Minibinder variants against RadC

The binder covers a surface of loops, helices and short strands on the DNA repair protein RadC from Thermanaerosceptrum fracticalcis, where hydrophobic patches lie among polar and charged groups. All structures and changes in binding described here are computational predictions, and none has been checked by experiment.

Target sequence: MSQLSQLPKIVKYKIQLVRESEFPYTLSEVQYKNLSPRDAYELIEKTLRLSLEPKENFGILTLDIKVRAIGLHIISIGSIGSSVVSPRDVFAAAILNNAAAIILFHNHPSGDPTPSSEDIKVTRSLCDAGKIMGIQVLDHIIIGENRYESLKQSGYF

Starting binder, 65 residues: NAGEYNPDNVDPDGVVINSYAGIYRREMRFLQSPEGKAQQAREHAEFFRRFRESGSTDPDDFFMQ

Structure prediction before any mutation:
Amino acid sequence: MSQLSQLPKIVKYKIQLVRESEFPYTLSEVQYKNLSPRDAYELIEKTLRLSLEPKENFGILTLDIKVRAIGLHIISIGSIGSSVVSPRDVFAAAILNNAAAIILFHNHPSGDPTPSSEDIKVTRSLCDAGKIMGIQVLDHIIIGENRYESLKQSGYF
Amino acid sequence: NAGEYNPDNVDPDGVVINSYAGIYRREMRFLQSPEGKAQQAREHAEFFRRFRESGSTDPDDFFMQ
Repeated sequence: MSQLSQLPKIVKYKIQLVRESEFPYTLSEVQYKNLSPRDAYELIEKTLRLSLEPKENFGILTLDIKVRAIGLHIISIGSIGSSVVSPRDVFAAAILNNAAAIILFHNHPSGDPTPSSEDIKVTRSLCDAGKIMGIQVLDHIIIGENRYESLKQSGYF
Repeated sequence: NAGEYNPDNVDPDGVVINSYAGIYRREMRFLQSPEGKAQQAREHAEFFRRFRESGSTDPDDFFMQ
């Protein structure tokens, strides 16, 4: 009986960003206006505790036009590779959040934040996509055990 | 990246130079410059050349190279 009497329909869609969880934002005004790689690492780790995750979690920190933190999105869980991290998923989240720029992040369950060749490759690919989309990738933070690596500060891209 | 984060190292507008705000502002100035526009045009052309030569219709295939 499912479809016999139904005519085709045109659907009006709405696009909404749904706020999943909220966390206190306790950075100083100077840190808020001048977010550093260490500030980003601490914000991400305090909020998501990725150093405790048994699998790699890849996500983005979205930034507004004043380069102030807006929100956090987990994009993918599992090994970081070109087939797992899709620019489509990254930039869909960034666009919906009205981001001017993003910071990539992921954890290494080993505790060692040293980037792999795949980490660098994914970062450069997402930077290239960001240039097309008009949403700049400012850094990639790799989270280890009580440590991090900033790929921008370390000169990888 | 021109150095480590130092909250005392600010540009004339009071923005810490190696903060993400400082990095973003310098990159935006470069992209708006004649050199930046020329570089962006070359990168854009190279992307579409590779896309045409690959035969793929999925942009994700190119960005994950």

At the start, the binder's N-terminal loop runs along target Asn34 and Ser36, and its first helix lies against target Leu35, Val67 and Leu138. The second helix meets target Lys131 and Ile132, and the third sits over target Ser86, Pro87 and Arg88. Every mutation is in the binder, and each variant is built on the current lead, initially this starting design.

1. Incorporating G3N+E4A+A21Y is predicted to boost affinity. In the first helix, Ala21 touches only target Val67, whereas the larger Tyr21 ring also reaches target Tyr32 and Lys33. In the N-terminal loop, Asn3 rests on target Gln153, where glycine had no stable contact, and position 4 remains peripheral. Binder Asn1 and Ser19 gain hydrogen bonds to the target backbone, although binder Glu27 loses its salt bridge to target Lys152. The broader coverage plausibly explains the gain, and all three mutations carry forward.

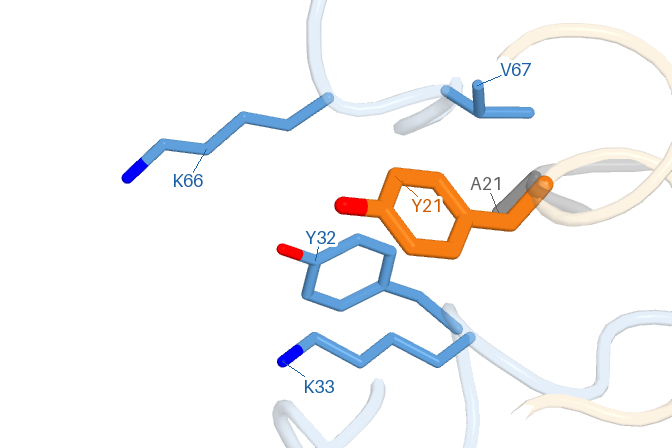
A21Y beside target Tyr32, Lys33, Lys66 and Val67, with the old side chain in gray, the new one in orange and target residues in blue. Here and below, any dashes link polar atoms that lie close in one sampled model; the discussion ignores those that don't recur across predictions.

2. Y21A+Y24F+D60F, compared with the current lead, is predicted to preserve affinity. Ala21 retreats to target Val67 alone, while Phe24 keeps most of the tyrosine's contacts, including target Ile65, Val67 and Leu138. In the third helix, Phe60 gives up the aspartate's hydrogen bond to target Ser86 and salt bridge to Arg88, lying against Pro87 and Arg88 instead. New nonpolar contact may offset the losses. The lead is unchanged.

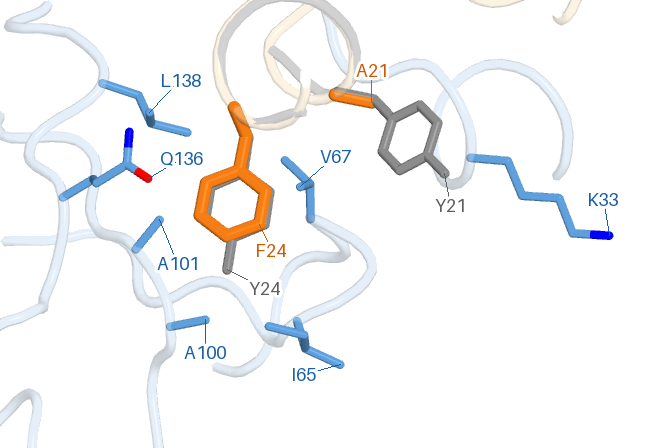
Y24F and Y21A with target Lys33, Ile65, Val67, Ala101 and Leu138.

3. Per the model, Y21L+E27D+F47V probably lowers affinity sharply. No reliable bound arrangement emerges, so only the old contacts can be read: Tyr21 on target Tyr32, Lys33 and Val67, Glu27 on target Gln136, and second-helix Phe47 on target Ile132. Each replacement is smaller and may fall short of its partners. Since the previous variant tolerates alanine at 21, losing that ring is unlikely to be the whole explanation.

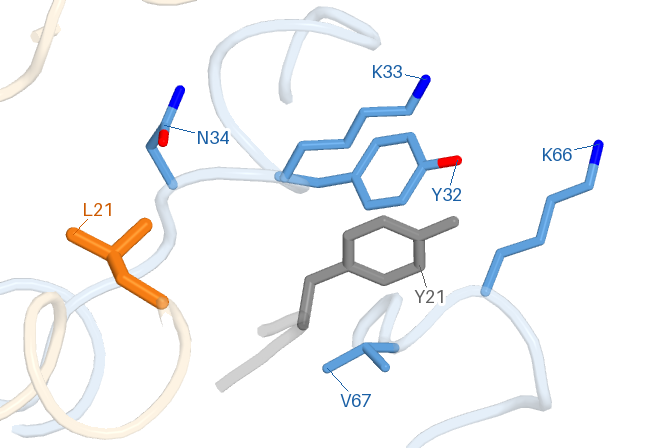
Y21L overlaid on the earlier design's pose, near target Tyr32, Lys33 and Val67.

4. With N3A+Y20F+E43D in place, the binder is predicted to underperform the current lead by a wide margin, and its placement is uncertain. In the lead, first-helix Tyr20 nestles among target Leu35, Pro37, Ile103 and Leu138 and hydrogen bonds to Asp139. Phenylalanine lacks the hydroxyl for that bond, a plausible cost. However, Ala3 also removes the side chain resting on target Gln153, and Asp43 shortens one that grazes target Lys131.

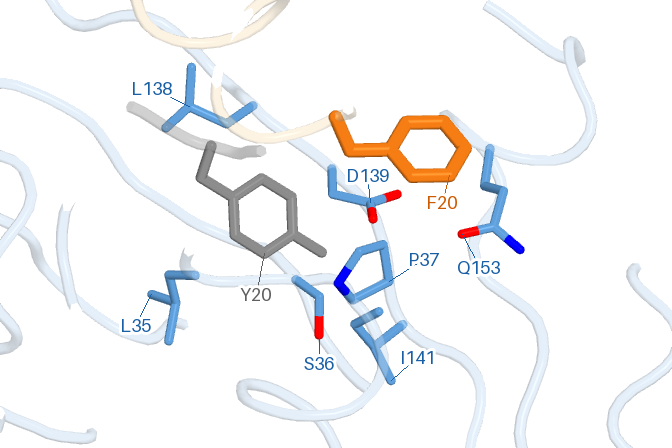
Y20F overlaid on the earlier design's pose, among target Leu35, Pro37, Leu138 and Asp139.

5. The Y24F+P59I+F63I variant is predicted to bind the target better. Phe24 keeps the tyrosine's partners, target Ile65, Val67, Ala100, Ala101, Gln136 and Leu138, suggesting that this mostly nonpolar patch needs no hydroxyl. In the third helix, Ile59 brushes target Arg88, which proline did not steadily reach. Ile63 loses the ring's contacts with target Asp128 and Ile132, but keeps Pro87 and Ala129 and settles against Ser125, retaining its backbone hydrogen bond there. The credit cannot be divided, and all three mutations enter the lead.

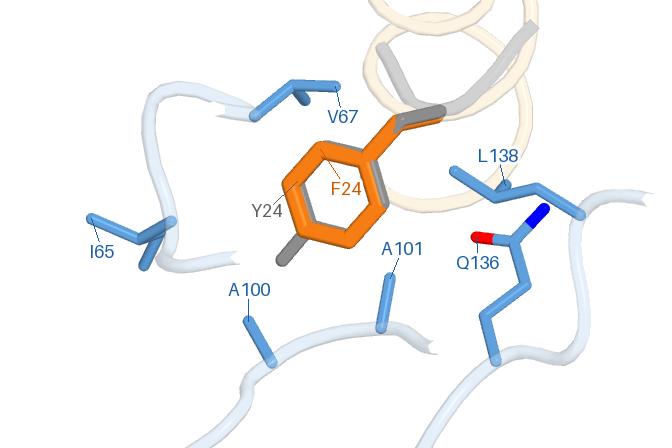
Y24F with target Ile65, Val67, Ala100, Ala101, Gln136 and Leu138.

6. Incorporating N3V+Y5Q+D60V is expected to reduce affinity greatly. Val3 loses hold of target Gln153. In the same loop, Gln5 keeps neither the tyrosine's hydrogen bond to the backbone of target Asn34 nor its packing on Ser36 and Pro37. Val60 touches only target Pro87, forfeiting the aspartate's polar bonds to Ser86 and Arg88. Both ends of the binder appear to loosen together.

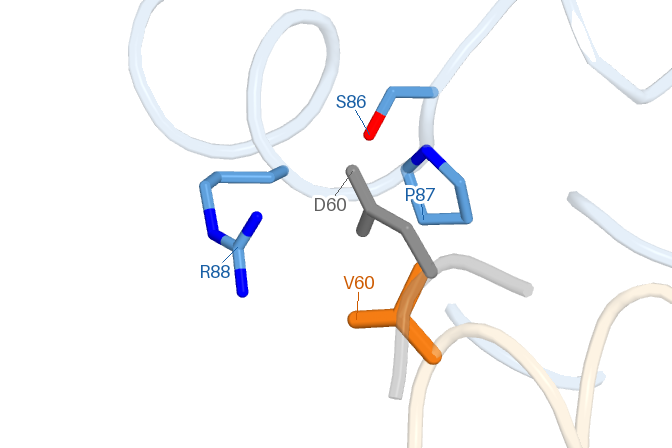
D60V beside target Ser86, Pro87 and Arg88.

7. I23A+E43R+I63D, compared with the current lead, is predicted to reduce affinity severely, leaving no dependable model of the complex. In the lead, Ile23 only skims target Gln136, Leu138 and Lys152, and Glu43 skims target Lys131 and Ile132, while Ile63 sits against target Pro87, Ser125 and Ala129. Asp63 would bring a charge into that largely nonpolar site, and Arg43 would put a positive charge near target Lys131. Either could contribute.

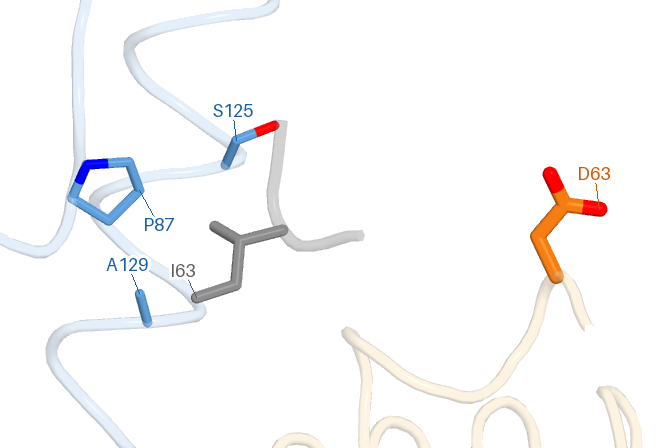
I63D overlaid on the earlier design's pose, near target Pro87, Ser125 and Ala129.

8. Per the model, E43M+H44S+F48L probably lowers affinity. All three positions are in the second helix. Met43 lies more firmly against target Lys131 than the glutamate did, but Ser44 and Leu48 both lose the contact that their ringed predecessors made with target Ile132. Uncovering this hydrophobic side chain may cost more than the methionine recovers.

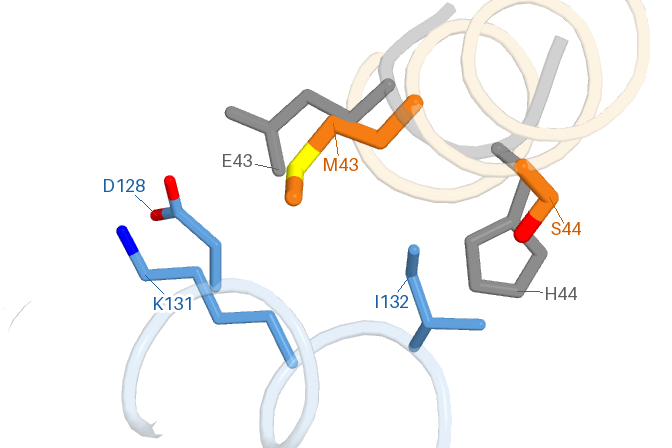
E43M and H44S near target Asp128, Lys131 and Ile132.

9. With Y5R+S19G+F47D in place, the binder is predicted to fall far short of the current lead, and the model cannot place it with confidence. Arg5 replaces the ring lying on target Ser36 and Pro37. Gly19 makes the loop more flexible where serine hydrogen bonded to the backbone of target Lys33. Asp47 offers target Ile132 a charge in place of an aromatic face. Any of these might destabilize the interface.

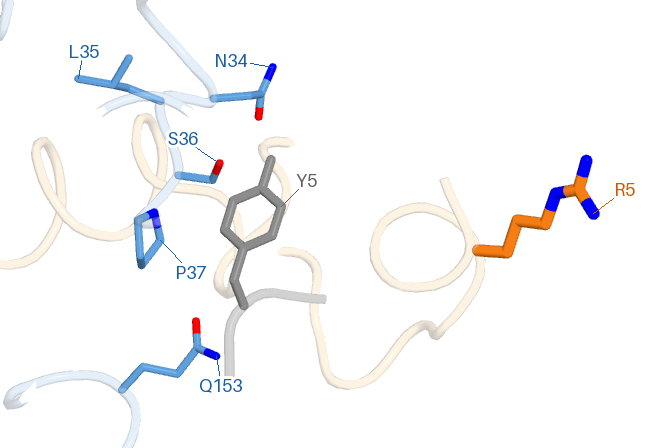
Y5R overlaid on the earlier design's pose, near target Asn34, Ser36 and Pro37.

10. The E43L+R50K+S56L variant is predicted to bind the target better. Leu43, like the glutamate before it, only grazes target Lys131 and Ile132. Position 50 in the second helix and position 56 in the following loop have no stable target contact before or after, so the contacts do not explain the gain. Leucine's preference for helices might help the binder hold its shape, but that is conjecture. All three mutations carry forward.

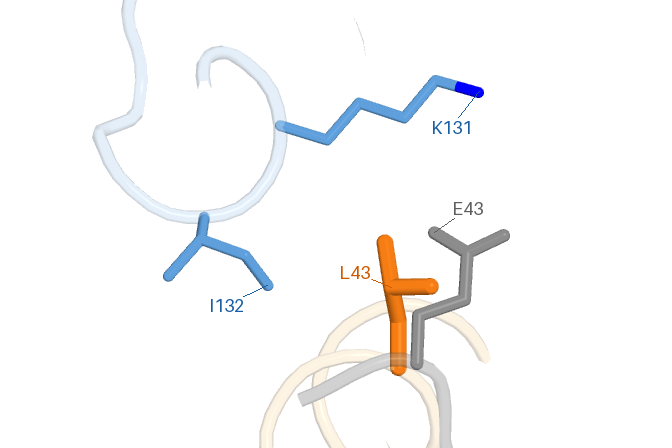
E43L beside target Lys131 and Ile132.

11. Incorporating Y5F+F47L+F48H is predicted to reduce affinity substantially. Phe5 still lies on target Ser36 and Pro37, but without a hydroxyl it merely touches Asn34 and loses the hydrogen bond. Binder Val16 loses its own bond to target Asn34 as well. Leu47 only just reaches target Ile132, and position 48 has no stable contact in either design. New second-helix contacts with target Asp128 and Lys131 apparently fail to compensate.

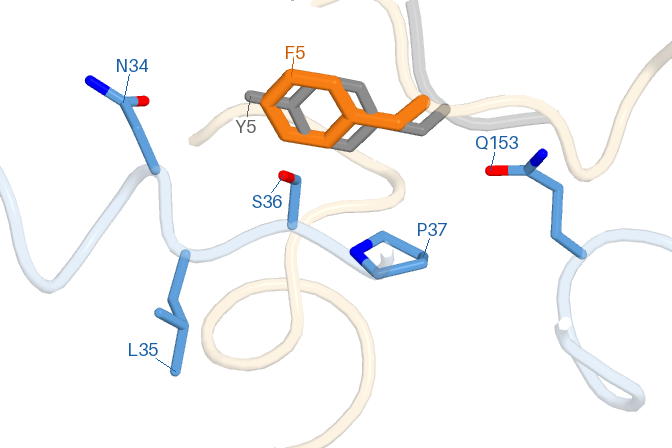
Y5F with target Asn34, Ser36 and Pro37.

12. Y20W+F47K+F48P, compared with the current lead, is predicted to weaken binding greatly. Trp20 keeps the backbone hydrogen bond with target Leu35, but its bulkier ring shifts toward target Leu61, Leu63 and Val67, leaving Pro37, Leu138 and Asp139. Lys47 makes only marginal contact with target Ile132, and Pro48, still away from the target, may distort the second helix. Farther along, binder Asp58 and Asp60 lose their bonds to target Arg88 and Ser86, respectively.

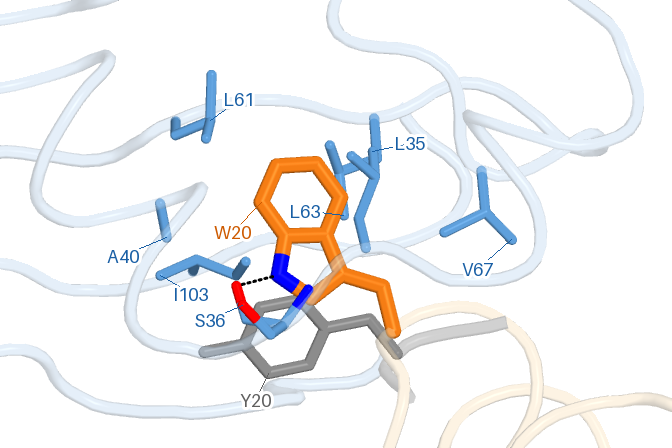
Y20W among target Leu35, Ala40, Leu61, Leu63, Val67 and Ile103.

13. Per the model, Y20K+D60L+Q65E probably lowers affinity drastically, with no trustworthy binding geometry. Lys20 could in principle pair with target Asp139, but it lacks the tyrosine's broad face for the surrounding hydrophobic residues. Leu60 cannot reproduce the aspartate's polar bonds to target Ser86 and Arg88. The binder's terminal Gln65 only brushes target Lys121, so the first two mutations seem the likelier causes.

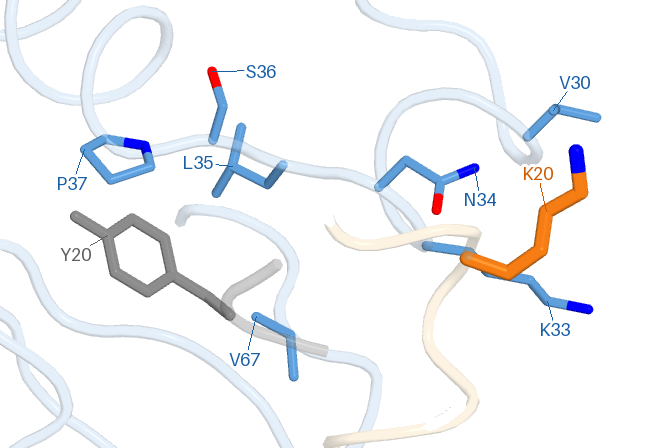
Y20K overlaid on the earlier design's pose, near target Asn34, Leu35, Pro37 and Val67.

14. With N3Q+D58W+D60E in place, the binder is expected to underperform the current lead badly. Gln3 trades steady packing on target Gln153 for glancing contacts in that area. Trp58, in the loop before the third helix, loses the aspartate's salt bridge to target Arg88. Glu60 still hydrogen bonds to target Ser86 but no longer engages Arg88, suggesting that negative charge alone is insufficient here. Binder Met64 also slips off target Val85 and Val122.

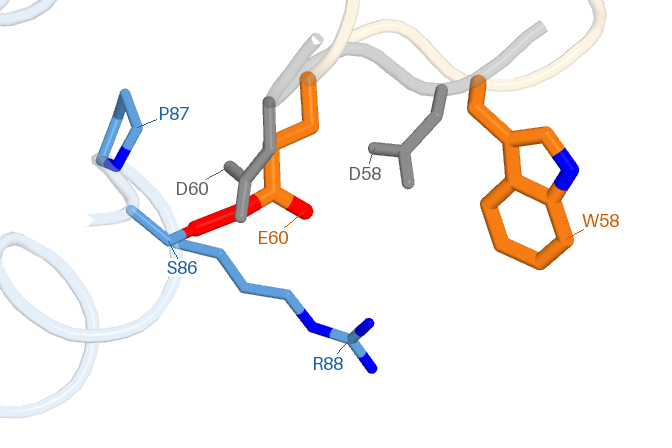
D60E and D58W near target Ser86, Pro87 and Arg88.

15. The Y21A+D60F+I63F variant is predicted to bind the target much worse. Ala21 loses target Lys33. Phe60 exchanges polar bonds for packing on target Pro87, Arg88 and Met133, while Phe63 leaves target Pro87 and Ser125 for Ile132, keeping Ala129. Binder Tyr5 and Ser19 also lose their hydrogen bonds to the target backbone. Variant 2 has these same three residues and matches its lead, so the result may reflect the stronger comparison and the mutations acquired since.

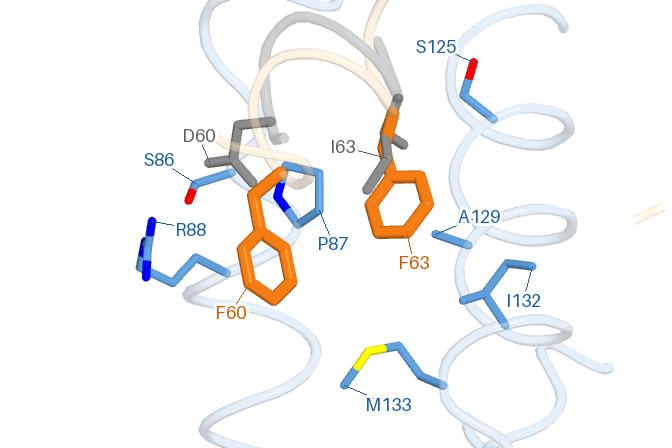
D60F and I63F with target Pro87, Arg88, Ser125, Ala129, Ile132 and Met133.

16. Incorporating Y21W+I23V+E27R is predicted to reduce affinity. Trp21 keeps target Val67 but swaps Lys33 for Lys66. Val23 stays peripheral, and Arg27 touches target Gln136 as the glutamate did. Binder His44 gains a hydrogen bond to the backbone of target Ile132, but the N-terminal loop loses its contacts with target Gln153 and the bond from Tyr5 to target Asn34. Changes in the first helix may be unsettling that loop.

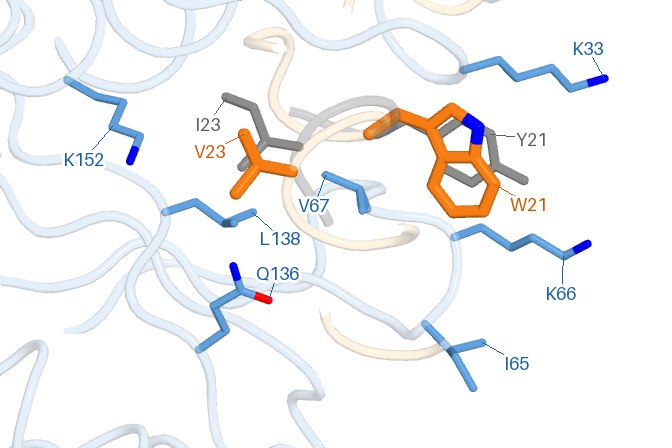
Y21W and I23V near target Lys33, Lys66, Val67, Gln136, Leu138 and Lys152.

The best design overall is variant 10, which carries G3N+E4A+A21Y+Y24F+E43L+R50K+S56L+P59I+F63I. It is predicted to bind far better than the starting design, with a confidently modelled interface.

Final binder: NANAYNPDNVDPDGVVINSYYGIFRREMRFLQSPEGKAQQARLHAEFFRKFRESGLTDIDDFIMQ

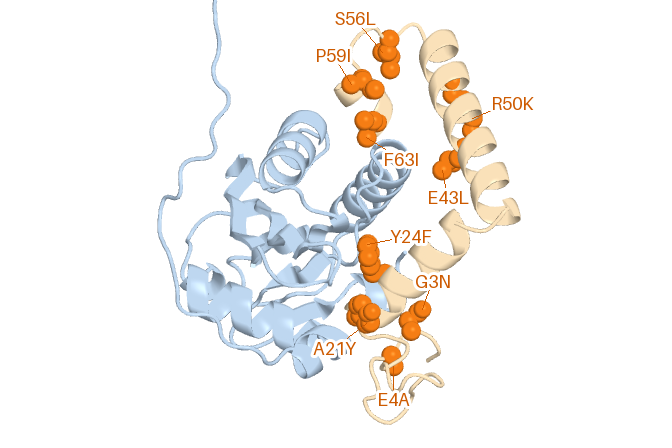
The whole final complex, with the target in pale blue, the binder in pale orange and side chains that differ from the start as orange spheres.

Because the mutations come in groups, preferences at single positions are inferences. The predictions favor tyrosine at binder positions 5 and 20, where a ring packs and a hydroxyl can bond to target Asn34 and Asp139, respectively. They favor Asn3 against target Gln153, Tyr21 across target Lys33 and Val67, and Phe24 on the nonpolar patch around target Val67 and Leu138. In the second helix, they favor Phe47 against target Ile132, with leucine accepted at 43.

At the binder's far end, the predictions favor short acidic side chains, Asp58 and Asp60, facing target Arg88, although phenylalanine at 60 is tolerated in one background. Beside them, hydrophobic Ile63 and Met64 cover target Pro87 and its surroundings. The predictions disfavor variants that replace Tyr5, Tyr20 or Phe47, even conservatively, or that put a charge at 47 or 63, uncover target Ile132, or loosen the N-terminal loop.